# Nanobody variants against an RsbU N-terminal domain protein

The target was the phosphoserine phosphatase RsbU N-terminal domain-containing protein from Nocardioides.

Target sequence: MAGDVTDPLERFRLDYAPLLLRHLARRDESGLQAAYQLGRRAMQESVGLLDVVRVHNDLFLEVLATVRHLDEVLDLTETASTLLIDLVASFEVAQRGFMDARRGAQPE

Starting nanobody, numbered sequentially rather than by an antibody scheme: QVQLQESGGGLVQPGSSLRLSCAASGFLLIPFVMHWVRQAPGKGPEWVSSISSFGGITNYATSVKGRFSISRDNPSKTLYLQMNSLRPEDSAVYYCAARAPDPPPDFSLDFEYRGQGTQVTVSS

Here is the predicted structure of the unmutated complex.
Amino acid sequence: MAGDVTDPLERFRLDYAPLLLRHLARRDESGLQAAYQLGRRAMQESVGLLDVVRVHNDLFLEVLATVRHLDEVLDLTETASTLLIDLVASFEVAQRGFMDARRGAQPE
Amino acid sequence: QVQLQESGGGLVQPGSSLRLSCAASGFLLIPFVMHWVRQAPGKGPEWVSSISSFGGITNYATSVKGRFSISRDNPSKTLYLQMNSLRPEDSAVYYCAARAPDPPPDFSLDFEYRGQGTQVTVSS
Repeated sequence: MAGDVTDPLERFRLDYAPLLLRHLARRDESGLQAAYQLGRRAMQESVGLLDVVRVHNDLFLEVLATVRHLDEVLDLTETASTLLIDLVASFEVAQRGFMDARRGAQPE
Repeated sequence: QVQLQESGGGLVQPGSSLRLSCAASGFLLIPFVMHWVRQAPGKGPEWVSSISSFGGITNYATSVKGRFSISRDNPSKTLYLQMNSLRPEDSAVYYCAARAPDPPPDFSLDFEYRGQGTQVTVSS
């Protein structure tokens, strides 16, 4: 039930689906910052990187199931990947911060 | 290029049914929330119905709820409106329209794509 969503992963799925669809529809950079911020929120709520990538892939496969032509598949895949990159970028930033903190504590 | 083309309109008697179709060309239907909007002579445009990208959520204007049914077939890039129990006040040009999800929070009829319309006339 949508009003009873307490699972951070399901909240992420509900918020990401319209963002991905909008990005595929508009094909511009207007959603990229929102994807980055959603990734940060997901990480703060202990949603793992693999889980967010699986959600992206599951949603995108649903889109591809409606497509009949290869050139449309290639175009959609390129567009979707730009959003995926920004979605997961927040995890890379957090990992780099963690590694930098470890270097400060363990001189190289 | 990008085009929405409505069909299926006509002249019918009150109580009749019609099924409108809207075919998309030049773009995929799946990313968009799809809408039907109608406009009667001398009146402003009136929103009729909407359907979510995957078809799971449908909405209807109070004036048509229970009589009209919206559906979509994403692989064939086609939107439909089944209109039952037609009334003279349903007479209008019917347009299909596409809007990306997460639109501005108003009743704006500012769509990214809109068709040329199909005439529905209900009279005895």

All structures and binding outcomes here were computed, and none was checked by experiment.

1. The first step combined P104->E and E112->D in the nanobody's CDR3. P104 had no stable contact, while E112 formed a salt bridge with target R26. Our model suggested that the pair enhanced recognition of the target, and this variant became the template for further mutations. E104 also lacked a stable partner, but D112 kept the salt bridge and additionally packed against R26. The shorter acid may have fitted more snugly, although neither mutation was tested alone.

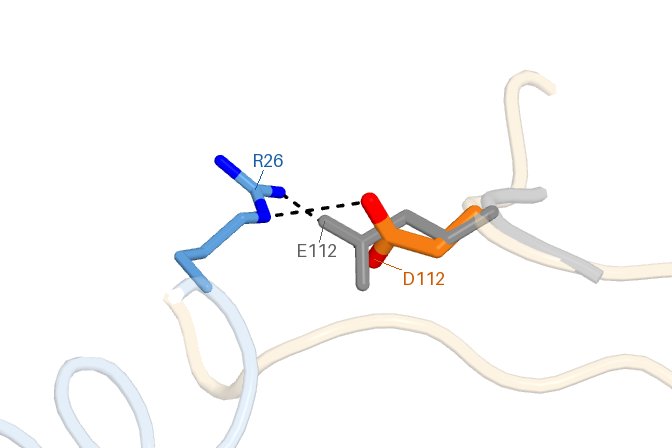
E112->D beside target R26, with the old side chain in gray, the new one in orange and target residues in blue. Here and below, any dashes link polar atoms that lie close in one sampled model; some don't hold up in repeat predictions, and the text doesn't count them.

2. L28->N in CDR1 came with S53->F in CDR2. L28 had rested against target V67, E72 and L76, and S53 against target L21. Predicted binding trailed far behind that of the template, which was kept. The variant could not be placed confidently on the target. Losing a hydrophobic contact at 28 or adding bulk at 53 could each have been responsible.

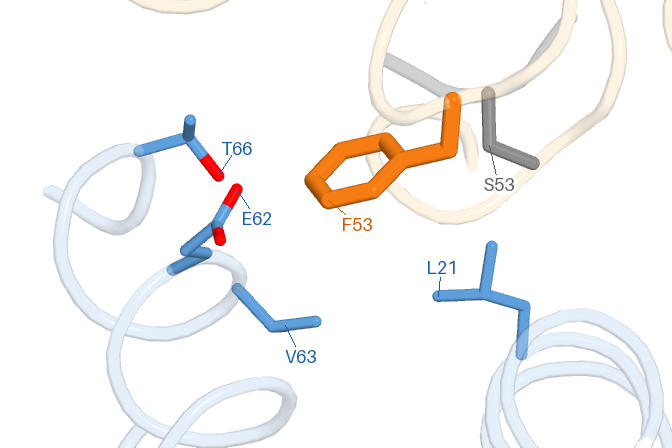
S53->F with target L21, E62, V63 and T66.

3. D102->G removed a CDR3 side chain that only grazed target R22. According to the model, the mutation likely enhanced binding, and it joined the template. G102 grazed R22 too, so the contacts did not explain the gain. Glycine may have let the loop bend more comfortably between its neighboring prolines.

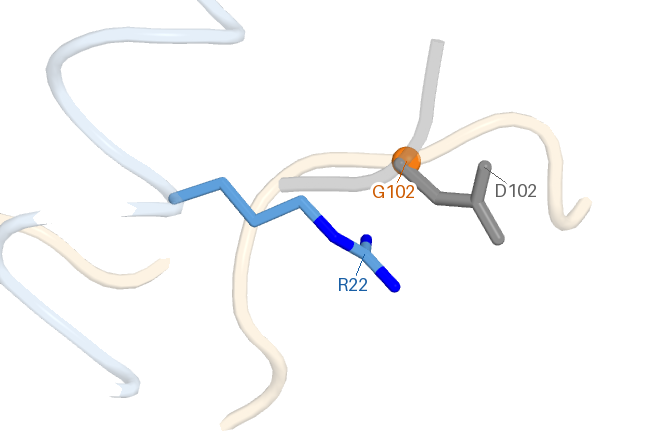
D102->G near target R22.

4. L28->F put an aromatic ring where the template's leucine touched target E72 and L76. Relative to the template, computed binding deteriorated sharply, and leucine stayed. F28 kept both partners and also reached target R27 and D75. Touching more residues did not mean a better fit, perhaps because the ring was too large for this patch.

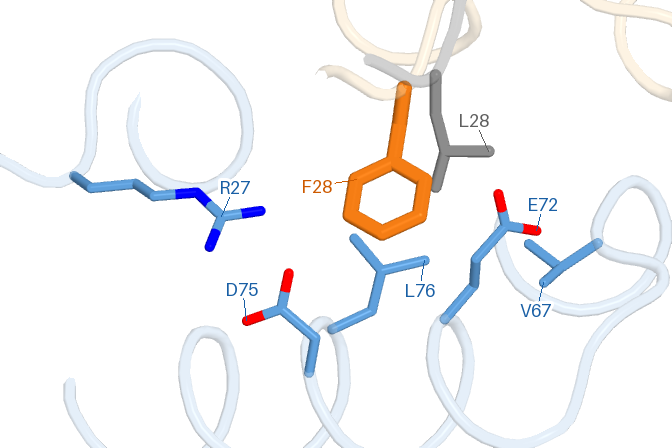
L28->F among target R27, V67, E72, D75 and L76.

5. P31->N replaced a CDR1 proline that lay against target L24 and A25. Our model suggested that this greatly hindered recognition, so it was dropped. No reliable bound arrangement emerged. A polar amide was probably a poor partner for two nonpolar side chains, which could not replace its hydrogen bonds to water.

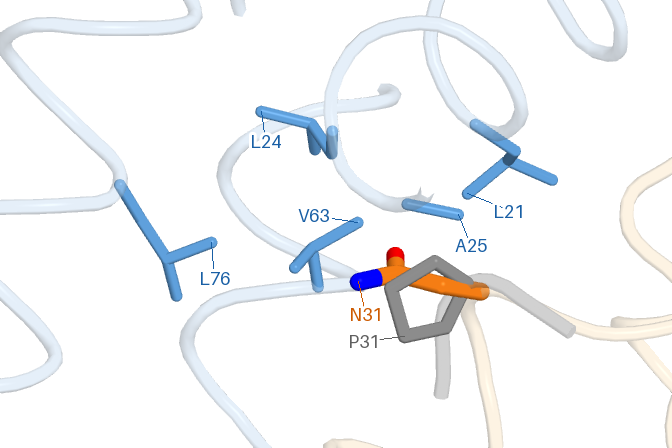
P31->N with target L21, L24, A25, V63 and L76.

6. F54->Y added a hydroxyl to a CDR2 ring that contacted target L21, E62 and V63. The variant's predicted binding fell short of the template's, and phenylalanine was retained. Y54 kept those contacts and formed a hydrogen bond to the backbone of V63. That bond may not have repaid the cost of taking the hydroxyl out of water.

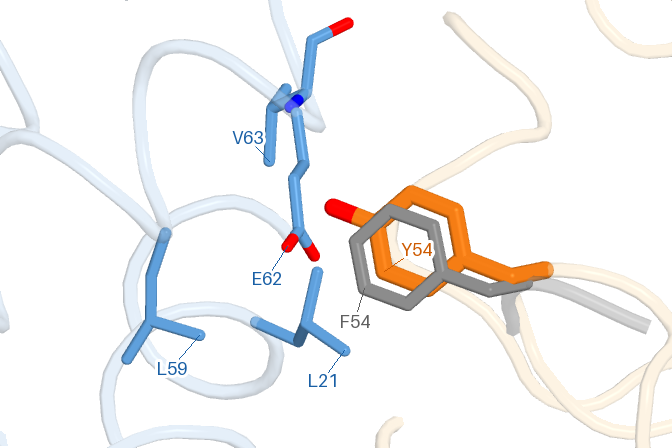
F54->Y with target L21, L59, E62 and V63.

7. F32->L in CDR1 was paired with P101->A in CDR3. F32 had touched target A25, while P101 had nestled against target P18, L21 and R22, with a backbone hydrogen bond to R22. By the model's account, the pair likely diminished binding severely, and the template stood. There was no trustworthy complex to inspect. Both mutations shrank nonpolar side chains and plausibly loosened the packing, but their effects could not be separated.

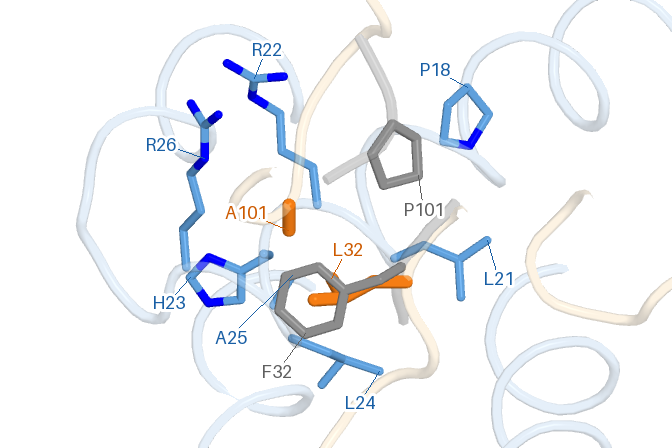
P101->A and F32->L laid onto the earlier design's pose, with target P18 and L21 through R26.

8. F32->R and S53->A altered the residues touching target A25 and L21, respectively. Against the template, expected binding deteriorated greatly, and neither was kept. The model found no convincing way to seat this variant. A charged arginine beside the small, nonpolar A25 was a plausible cause, though losing the serine hydroxyl may also have mattered.

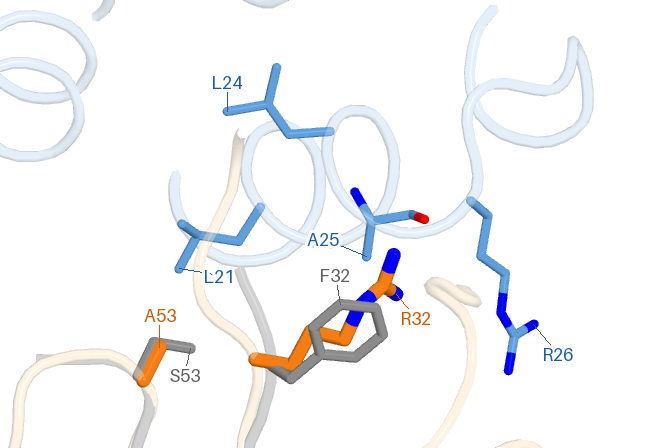
F32->R and S53->A laid onto the earlier design's pose, with target L21, L24, A25 and R26.

9. G102->E introduced a long acidic side chain where glycine had just brushed target R22. Our model suggested that it hindered recognition, so glycine remained. E102 nevertheless formed salt bridges with target R22 and R26. Exposed charge pairs often yield little net benefit, and these may not have offset the loss of glycine's backbone freedom.

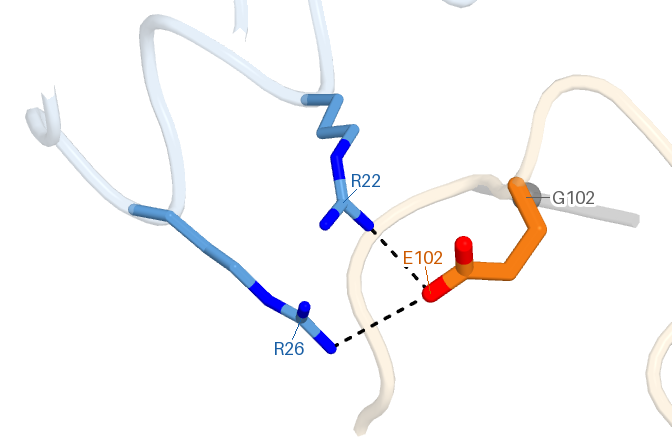
G102->E with target R22 and R26.

10. A100->L enlarged a CDR3 residue tucked against target R22 and R26. Modelled binding fell far below that of the template, and the mutation was discarded. L100 kept both contacts and added target A25, but binder P31 lost its packing with target L24, as did binder P101 with target R22. The larger side chain seemed to wedge its neighbors away from the helix.

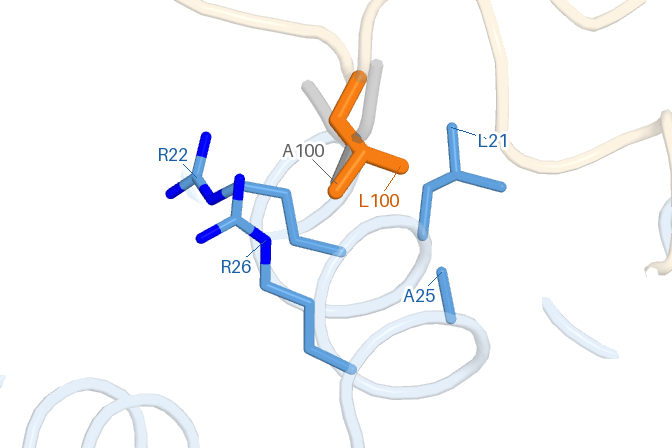
A100->L with target L21, R22, A25 and R26.

11. G102->T and P103->T changed adjacent CDR3 residues. G102 had only skimmed target R22, and P103 had no lasting contact. The model indicated that the pair likely diminished binding, leaving the template as it was. T102 still barely reached R22, while T103 gained contact with target P18. Replacing a flexible glycine and a rigid proline together may have disturbed the loop's shape.

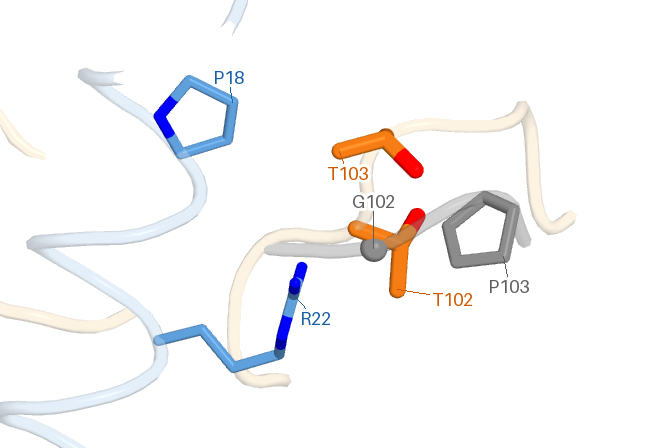
G102->T and P103->T with target P18 and R22.

12. P31->L exchanged the proline lying on target L24 and A25 for a longer aliphatic residue. Relative to the template, predicted binding improved, and the mutation was carried forward. L31 kept both contacts and reached target V63, probably filling hydrophobic space between two helices. Elsewhere, binder I30 gained target T66 and binder F54 gained target L59. Binder L28 lost target E72, and framework residues N74 and P75 lost T66, suggesting that the nanobody had shifted to lean more on its loops.

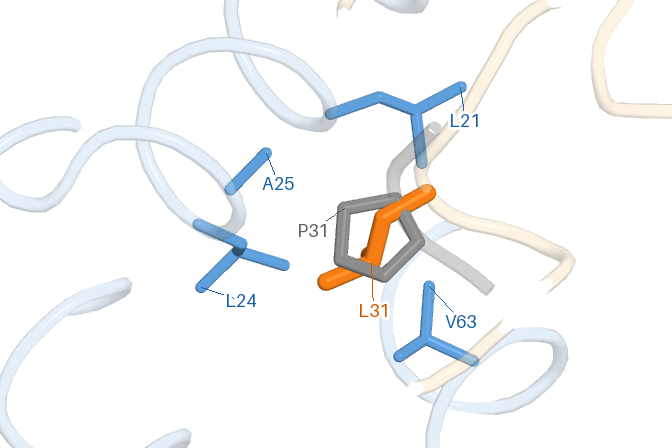
P31->L with target L21, L24, A25 and V63.

13. L31->T came with S53->N. L31 had spanned target L24, A25 and V63, while S53 now made only glancing contact with target L21. Our model suggested that the pair strongly hindered recognition, and both were set aside. N53 packed against L21, but T31 no longer reached V63 and binder F54 lost target L59. Framework contacts returned, with N74 and P75 on target T66 and a salt bridge from K77 to target E72. Threonine may have been too short and polar, although N53 could have contributed.

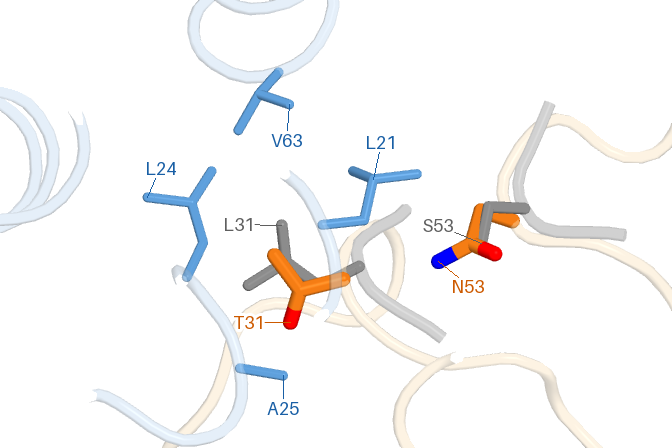
L31->T and S53->N with target L21, L24, A25 and V63.

14. I30->H replaced a CDR1 isoleucine that sat against target V63 and T66. Computed binding lagged far behind the template's, so isoleucine stayed. H30 still touched V63 and made hydrogen bonds to its backbone and to T66. Binder P75 regained T66, while binder F54 lost target L59. The polar ring apparently could not substitute for close aliphatic packing.

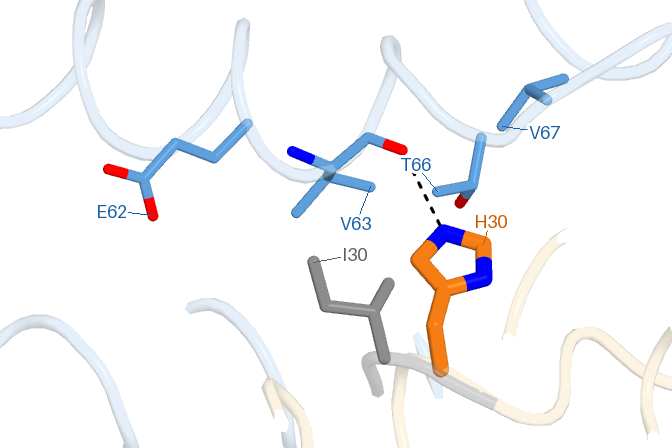
I30->H with target E62, V63, T66 and V67.

15. L31->F placed a larger hydrophobic residue where leucine met target L24, A25 and V63. From what the model showed, it likely diminished binding by a wide margin, and leucine was kept. The variant had no dependable position on the target. The space probably suited a medium-sized aliphatic chain better than a broad, rigid ring.

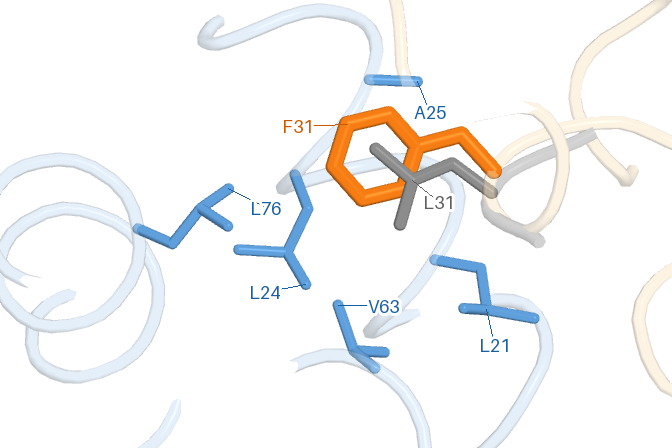
L31->F with target L21, L24, A25, V63 and L76.

16. L28->R was combined with A100->Y. L28 had contacted target V67 and L76, and A100 target R22 and R26. Compared with the template, predicted binding deteriorated steeply, and neither mutation was adopted. The bound structure was too uncertain to interpret. Larger residues had already fared poorly at each position alone, so crowding at either was plausible, as was a mismatch between arginine's charge and a hydrophobic patch.

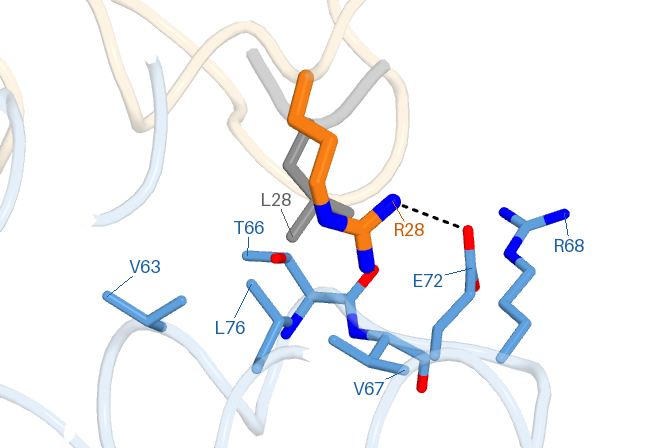
L28->R with target V63, T66, V67, R68, E72 and L76.

The best design overall came from step 12 and carried P31->L, D102->G, P104->E and E112->D. Its predicted binding was far better than that of the starting nanobody, and its interface was modelled with confidence.

Final sequence: QVQLQESGGGLVQPGSSLRLSCAASGFLLILFVMHWVRQAPGKGPEWVSSISSFGGITNYATSVKGRFSISRDNPSKTLYLQMNSLRPEDSAVYYCAARAPGPEPDFSLDFDYRGQGTQVTVSS

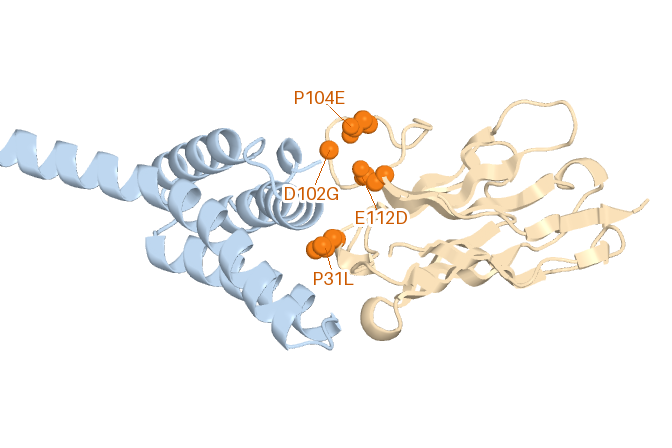
The whole final complex, with the target in pale blue, the binder in pale orange and the side chains that differ from the start as orange spheres.

Against this target, the predictions favored nonpolar side chains closely matched in size to a mostly helical surface. In CDR1, that meant L28 on target V67 and L76, I30 on target V63 and T66, and L31 linking target L24 and A25 to V63. Binder F32 covered target A25, though it was never changed alone. In CDR2, phenylalanine was preferred to tyrosine at 54, against target L21, L59 and E62.

In CDR3, the favored arrangement had a small A100 against target R22 and R26, P101 on target P18, L21 and R22, glycine at 102, and an acid at 112 paired with target R26. The evidence for binder P101 and D112, and for keeping S53, came only from paired mutations.

The predictions argued against aromatic bulk at binder positions 28 and 31, larger residues at 100, and polar replacements at 30, 31 and 54. An extra hydrogen bond or salt bridge was not enough to justify a mutation, since packing and loop shape appeared to matter more.